Side chain choices in a minibinder against a YqcC-like domain

The starting design is an 89-residue minibinder with three helices, and it sits with its second and third helices against the target, a YqcC-like domain-containing protein from Pseudoalteromonas. The structures and the effects of the mutations all come from computation, not from experiment.

Target sequence: MSKNTQVNELLRRLTRVLIDAQLWLLTPIEPKKLLSSEPFFCDTLQFEQWLQFVFIPKLQQLLDARSPLPTKVSIAPMAEVHFSDHACFLSLHTVLSELDDTLSGGKAC

Starting binder: SKRWYRKYFKKFKKLFLKEFADKAKDAGVSEKEHEKLVTQQVREVLEEHSKLVKKTGEAEKFAKLAAKKLRRRLKGLLDFWGEFRKLKQ

Modelled complex:
Amino acid sequence: MSKNTQVNELLRRLTRVLIDAQLWLLTPIEPKKLLSSEPFFCDTLQFEQWLQFVFIPKLQQLLDARSPLPTKVSIAPMAEVHFSDHACFLSLHTVLSELDDTLSGGKAC
Amino acid sequence: SKRWYRKYFKKFKKLFLKEFADKAKDAGVSEKEHEKLVTQQVREVLEEHSKLVKKTGEAEKFAKLAAKKLRRRLKGLLDFWGEFRKLKQ
């Protein structure tokens, strides 16, 4: 299975995890909140909103354009900070760890 | 193990704020958000390792392992952000 096919599948799994956890917003995010320059847009977005409105769309755009994917990916540690006590933690951390590993050549931590 | 946590929280927050200050600046991270990121990661990793210290009594071993894990995580998070923020351009 190609790297691009694996990443596409992982993005679909990530989306499903967020939807099943009732973290996926059905309404648009305020455009102003997407203008952050801070890591993970942490000054304007919750971590799951950054995943939904920034990370997933950007990777999908790169996949659709057959552009190079990022090669230094580490987002699973943010799930540990924000979701360690949440019912969805195991599912969320697992898919993010697989994304970190797949995009970074198998070494995320 | 609460004494262990408080000791190393103070030590590692100070250490890693300084160690990663230049990298955070190069990645476009403000001082406020750099402190927040370091604090969050130090808290999470030390909470995890303090449980192992309580269970085993191996204070120095788990301080070294926590520091190694924290250094790897902070480098990885800042490496990611430095690369990812440029993809918008």
């Amino acid at each position: 299975m190609s790297k691009n096919t694996q990443v596409n599948e992982l993005l679909r799994r990530l989306t499903r995890v967020l939807i099943d956890a009732q973290l996926w917003l059905l309404t648009p995010i305020e455009p102003k909140k997407l203008l952050s320059s801070e890591p993970f847009f942490c000054d304007t977005l919750q971590f799951e909103q950054w995943l939904q409105f920034v990370f997933i769309p950007k990777l999908q755009q790169l996949l659709d354009a057959r552009s190079p994917l990022p090669t230094k990916v580490s987002i699973a540690p943010m799930a540990e900070v924000h979701f360690s006590d949440h019912a969805c933690f195991l599912s969320l951390h697992t898919v993010l760890s697989e994304l970190d590993d797949t995009l970074s050549g198998g070494k995320a931590c | 193990s609460k004494r262990w946590y408080r000791k190393y929280f103070k030590k590692f927050k100070k250490l890693f704020l300084k160690e990663f200050a230049d990298k955070a600046k190069d990645a476009g991270v403000s001082e406020k958000e750099h402190e927040k990121l370091v604090t969050q990661q130090v808290r999470e990793v030390l909470e995890e390792h303090s449980k192992l210290v309580k269970k085993t009594g191996e204070a120095e071993k788990f301080a070294k392992l926590a520091a190694k894990k924290l250094r790897r995580r902070l480098k990885g998070l800042l490496d990611f952000w430095g690369e990812f923020r440029k993809l918008k351009q």

On the binder's third helix, L77, F80, W81 and F84 meet a largely hydrophobic surface that includes target F40, W50 and F55. Binder V29, S30 and E33 lie along the target loop carrying E38 and P39, while binder Q40, E44, E48 and R73 face the target helix carrying P77, E80 and V81. Each step below makes one mutation in the parent sequence, meaning the best design up to that point, and is judged against it. Mutations are always in the binder.

The short version for the first step, K88E: no predicted change in binding. K88 is in the binder's tail and only grazes target K58, and the glutamate is similarly loose against target V54 and K58. Reversing a charge near a lysine looks useful on paper, but such a glancing contact probably gives it little leverage. The parent keeps K88.

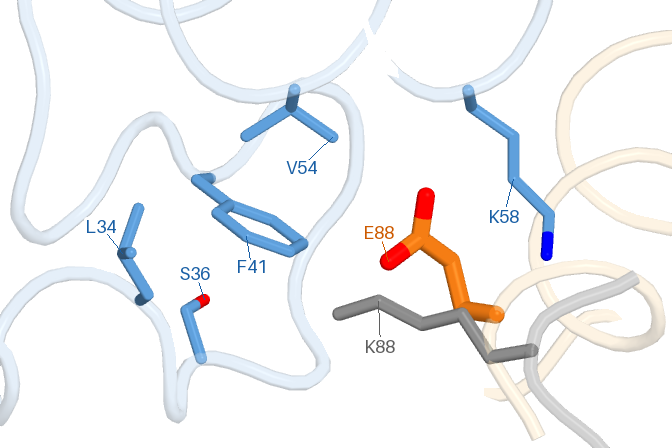
K88E near target V54 and K58, with the old side chain in gray, the new one in orange and target residues in blue. These views use one predicted model apiece and draw its polar contacts as dashes; a bond that most other predictions lack is treated as absent in the text.

Relative to the parent sequence, R73P is predicted to bind worse. The arginine rests against target P77 and forms a salt bridge with target E80, and proline keeps only the P77 contact. Farther away, binder V29, S30 and E33 lose contacts with target E38 and P39, while binder K36 and L37 pick some up. Proline lacks the backbone NH that a helix uses for hydrogen bonding, so it may distort the third helix and shift how the binder sits.

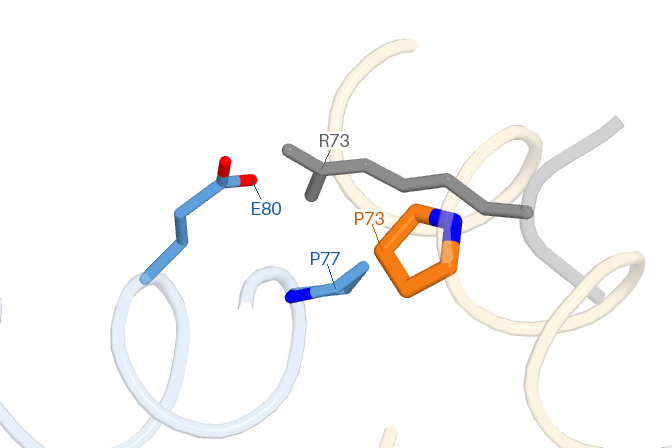
R73P with target P77 and E80.

The V29I variant is predicted to engage the target about as strongly as the parent does. Either residue at this loop position leans on target P39, and the extra carbon of isoleucine reaches nothing new. V29 stays.

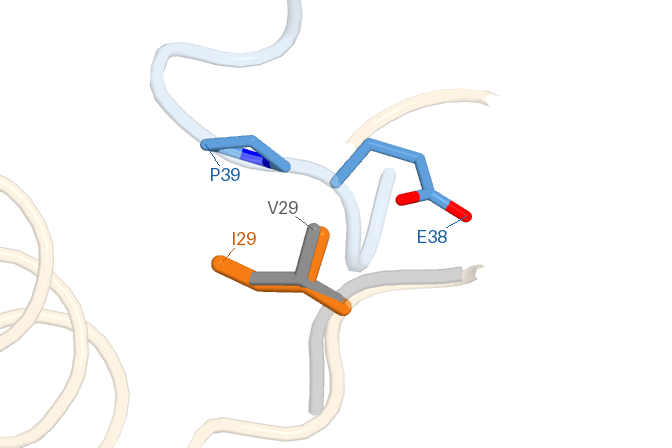
V29I beside target E38 and P39.

One would expect the L77F variant to bind more weakly than the parent sequence. Leucine lies against target F40, P77 and M78, and phenylalanine touches the same residues. Elsewhere one like-charge pairing replaces another, as binder E33 comes close to target E38 and binder E48 leaves target E80. The larger, stiffer ring finds no new partner and may fit the space less well, so leucine is retained.

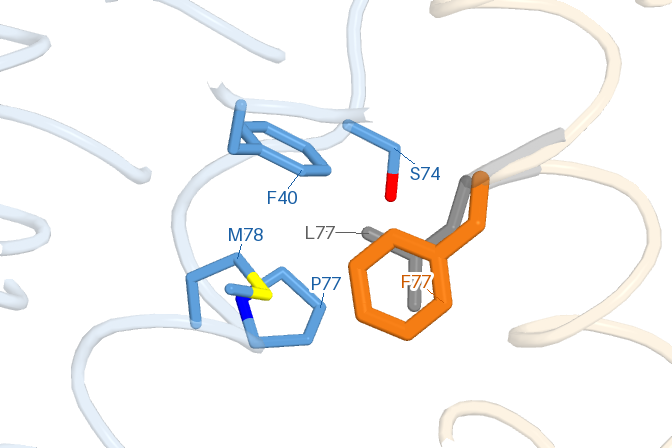
L77F among target F40, S74, P77 and M78.

Next comes W81V, and the result is predicted to be a far looser binder than the parent. The tryptophan spreads across target E38, P39, F40 and F41 and reaches target W50. With valine, the binder cannot be placed reliably on the target, so there are no new contacts to read. A short, branched side chain presumably cannot cover that loop or offer it a hydrogen bond in exchange.

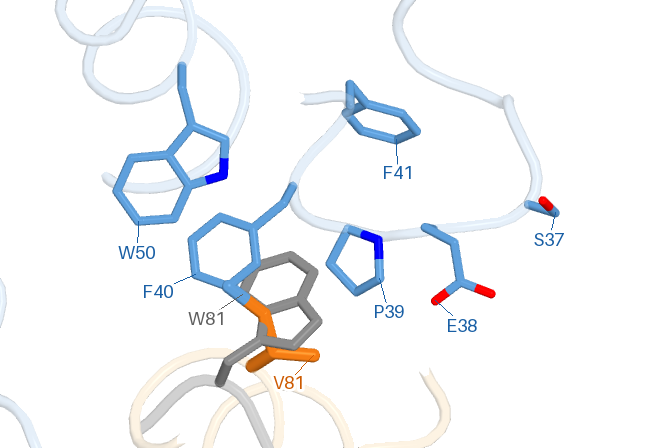
W81V with the target loop from S37 to F41 and target W50.

The short version for E44Q: better predicted binding. Binder E44, on the second helix, sits against target E80, which puts two negative charges together. Glutamine has almost the same shape without the charge, and it keeps that contact while also touching target V81. Binder E33 loses touch with target P39, but relief of the repulsion appears to matter more. E44Q goes into the parent sequence.

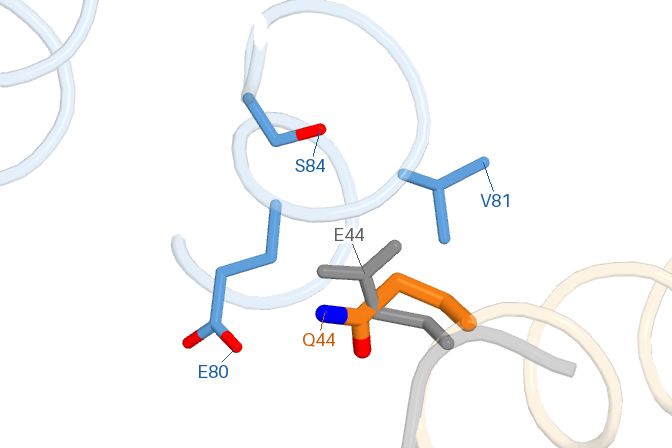
E44Q facing target E80, V81 and S84.

Relative to this updated parent, F80W is predicted to bind far worse. Binder F80 is surrounded by target F40, W50, F55, K72, V73 and I75. Tryptophan keeps them all and adds target P70 and S74, but binder W81 loses target W50 and binder F84 loses target F55. The larger ring seems to make room for itself at its neighbors' expense, so a longer list of contacts at one position need not mean a better interface.

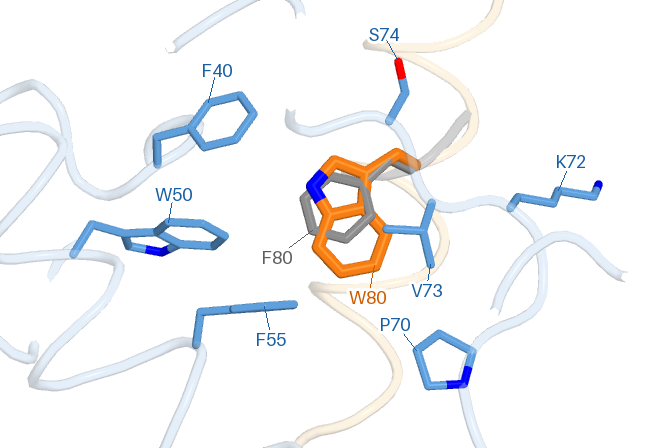
F80W among target F40, W50, F55, P70, K72, V73 and S74.

The next step tries L77F again, now alongside Q44, and one would expect it to bind far more weakly than the parent. The ring still touches only leucine's partners, target F40, P77 and M78, and binder E33 again approaches the like charge of target E38. This time binder S30 also loses its backbone hydrogen bond to target E38, and binder W81 comes off target W50. Both attempts suggest that extra bulk here disturbs the fit elsewhere.

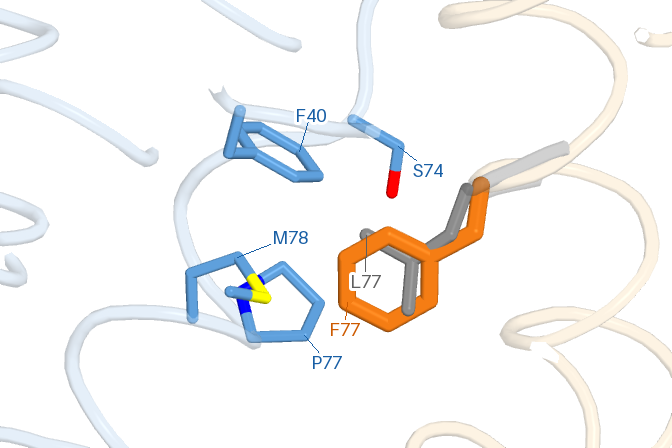
L77F in the Q44 background, with target F40, S74, P77 and M78.

With F84V, the prediction is a much looser binder than the parent sequence. Binder F84 covers target W50, V54, F55 and K58, a helical surface made of aromatic rings and aliphatic carbon. The valine variant has no dependable modelled placement. Valine is hydrophobic too, but it is probably too short to span this patch.

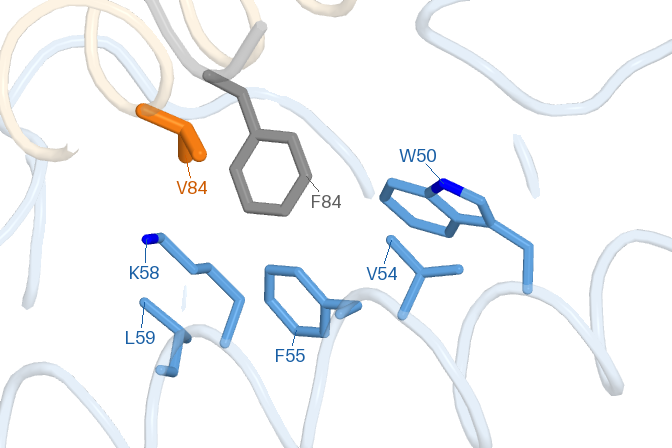
F84V with target W50, V54, F55, K58 and L59.

The short version for F80E: far worse predicted binding. The mutation takes a ring out of the pocket lined by target F40, W50, F55 and I75, and no trustworthy bound arrangement emerges. Target K72 is close by, but any attraction to it would probably not repay the cost of stripping water from a carboxylate in such greasy surroundings.

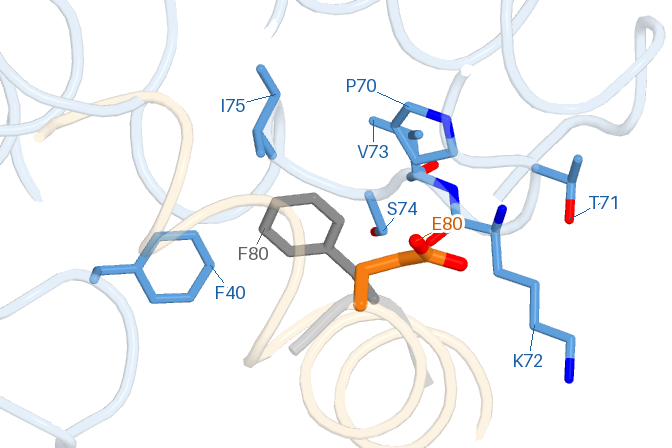
F80E laid onto the earlier design's pose, with target F40 and the target stretch from P70 to I75.

Compared with the parent sequence, W81M is expected to bind much worse. Methionine keeps target P39 and F40 but gives up target E38, F41 and W50. Binder L77 trades target F40 for S74, and binder E83 gains a contact with target K72. Meanwhile binder S30 loses its backbone hydrogen bond to target E38, and binder Q44 comes off target V81. Hydrophobic character alone apparently does not satisfy this position.

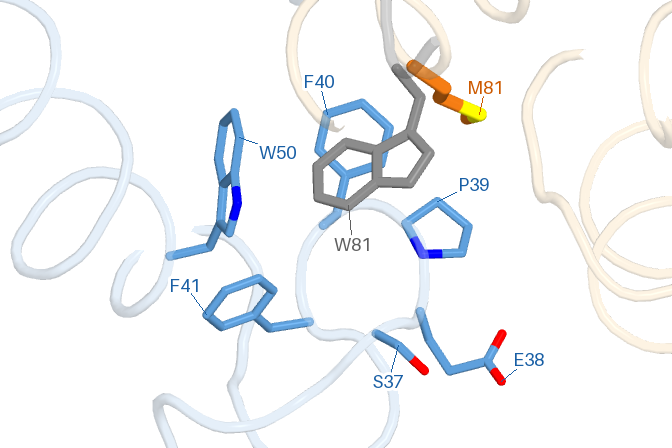
W81M against target S37 to F41 and W50.

The R6K variant is expected to engage the target about as strongly as the parent. This position is on the binder's first helix, and neither side chain makes a lasting contact with the target. The swap also preserves the positive charge, so little should change, and R6 stays.

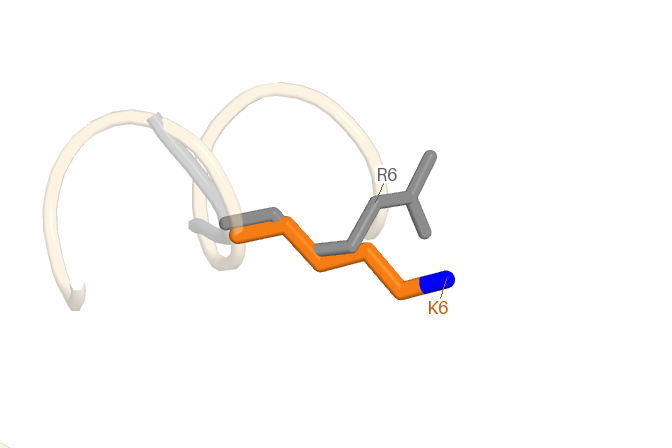
R6K, with no target residue near enough to be drawn.

One would expect F84N to bind far more weakly than the parent sequence. As with valine here, the complex is too uncertain to say what replaces the ring's contacts with target W50, V54, F55 and K58. Asparagine is small and polar while valine is small and nonpolar, which points to loss of the broad ring as the shared problem.

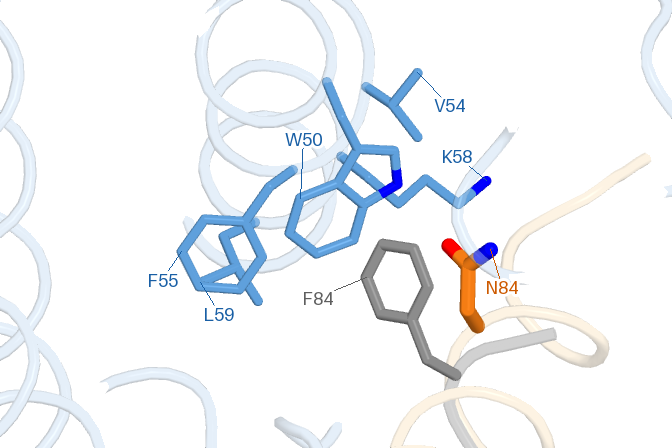
F84N beside target W50, V54, F55, K58 and L59.

The next mutation is R73N, and it gives a predicted tighter binder than the parent. Asparagine stays against target P77 and gives up the salt bridge to target E80. On the second helix, binder Q41 and Q44 now hydrogen bond to the backbone of target P77 and E80, respectively. Binder E33 regains target P39, though binder W81 slips off target W50. The shorter side chain may let the second helix settle against the target. Since proline and asparagine both remove the salt bridge, the R73P result more likely reflects proline itself. R73N joins E44Q in the parent sequence.

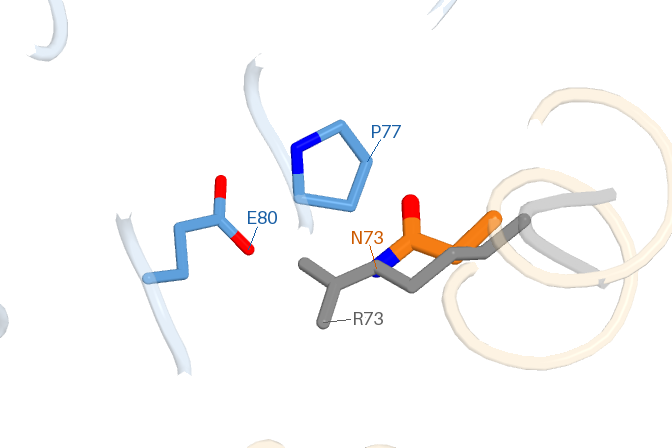
R73N with target P77 and E80.

The short version for W81Q: no expected change in binding. In this parent the tryptophan touches target E38 through F41. Glutamine keeps only target P39 but adds a hydrogen bond to the backbone of target S37, while binder E33 loses target P39. That hydrogen bond, which valine and methionine side chains cannot donate, may make up for the lost packing. The parent has also changed since those two were tried, so the comparison is imperfect. W81 is kept.

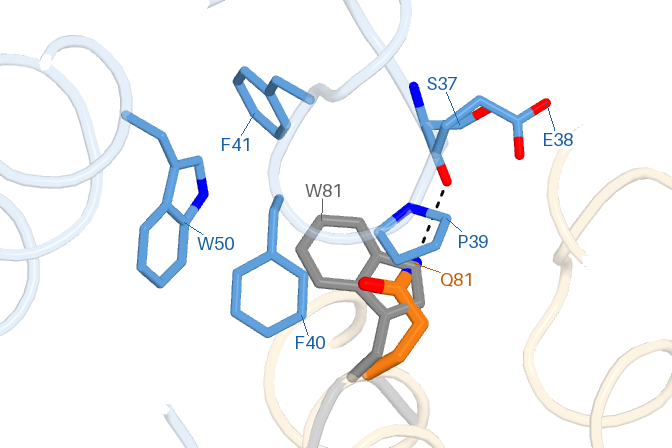
W81Q alongside target S37 to F41 and W50.

Relative to the parent sequence, F80V is predicted to bind far worse. Phenylalanine reaches from target K72, V73 and I75 across to target F40, W50 and F55, whereas the valine variant finds no convincing position on the target. Taken with tryptophan and glutamate, this suggests a pocket that selects for size and shape as well as hydrophobicity.

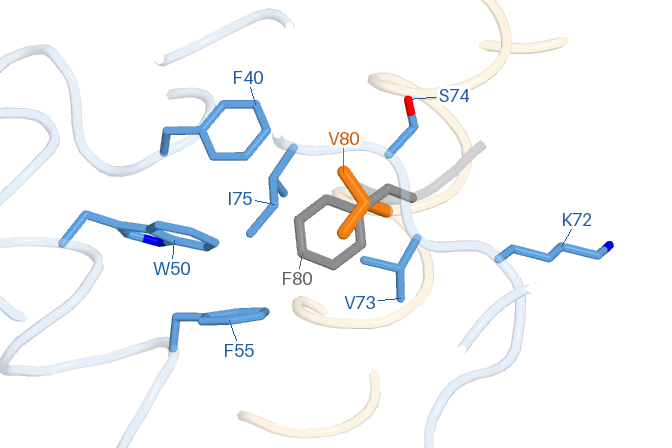
F80V among target F40, W50, F55 and K72 to I75.

The E33S variant is predicted to engage the target more strongly than the parent does. Binder E33 lies against target E38, P39 and C42, which places an acid next to an acid. Serine keeps the P39 contact and hydrogen bonds to target E38. Binder K36 also gains a hydrogen bond to the backbone of target C42, and binder W81 returns to target W50. A small neutral donor plausibly suits this acidic loop better than another carboxylate. E33S is carried forward.

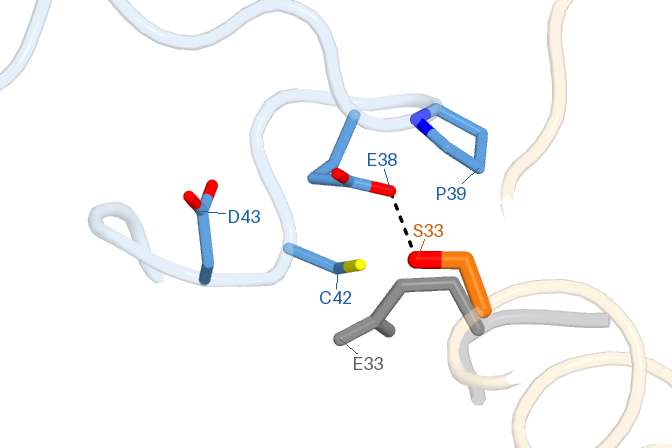
E33S near target E38, P39, C42 and D43.

One would expect V29W to bind about as tightly as the parent sequence. Tryptophan rests on target P39 just as valine does. Binder L37 gains a contact with target C42 and binder Q41 one with target V81, but these bring no clear predicted benefit, and the contacts do not explain why. The parent keeps valine.

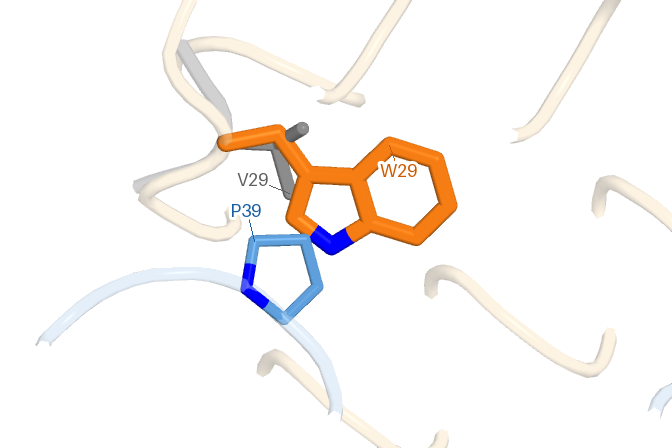
V29W next to target P39.

For F84W, the prediction is a binder about as tight as the parent. Tryptophan retains target W50, V54, F55 and K58 and extends to target L59 and P70, while binder K36 loses its hydrogen bond to the backbone of target C42. This patch seems to have room for a larger aromatic without rewarding it, so F84 stays.

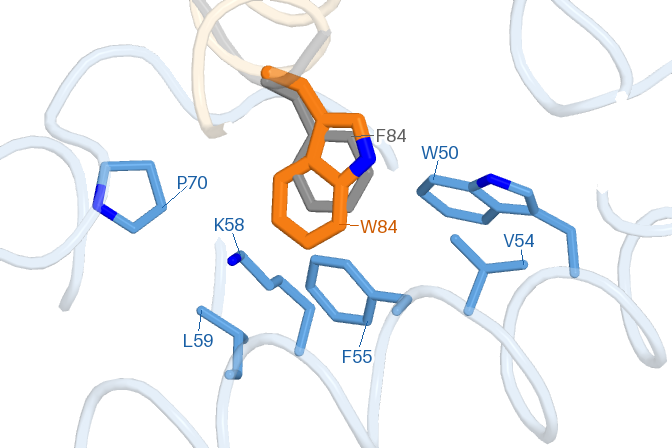
F84W with target W50, V54, F55, K58, L59 and P70.

The best design overall carries E33S, E44Q and R73N. It is predicted to bind far better than the start, and its interface is modelled with confidence.

Final binder: SKRWYRKYFKKFKKLFLKEFADKAKDAGVSEKSHEKLVTQQVRQVLEEHSKLVKKTGEAEKFAKLAAKKLRRNLKGLLDFWGEFRKLKQ

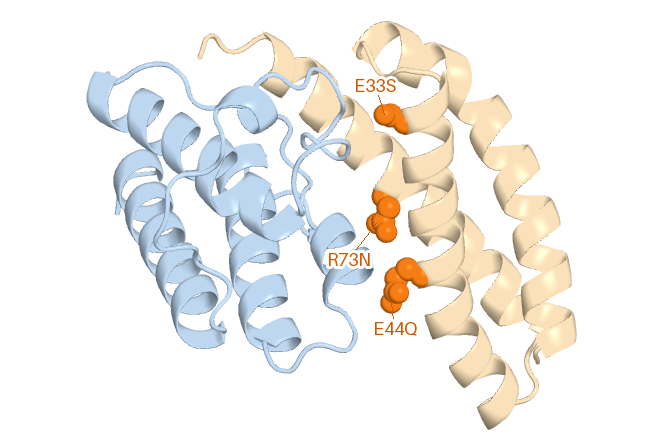
The whole final complex, with the target in pale blue, the binder in pale orange and the side chains that differ from the start as orange spheres.

For this target, the predictions favor a hydrophobic face on the binder's third helix with carefully sized side chains. Binder position 80 wants phenylalanine in the pocket around target F40, W50 and F55, and the larger, smaller and charged replacements all fare far worse. Position 84 wants an aromatic ring, either phenylalanine or tryptophan, and position 77 prefers leucine to phenylalanine. Position 81 does well with tryptophan across the target's E38 to F41 loop, although a hydrogen-bonding glutamine matches it in the one background tried.

Around that core, the predictions favor neutral polar residues: binder S33 bonding to target E38, Q44 beside target E80, and N73 against target P77. In the final model binder Q44 also hydrogen bonds to target S84, and binder K69 forms a salt bridge with target E80. Binder positions 6, 29 and 88 seem indifferent to the changes tried. The things to avoid are glutamates at binder positions 33 and 44, where they face the target's own acids, proline at 73, valine or methionine at 81, and any loss of the rings at 80 and 84.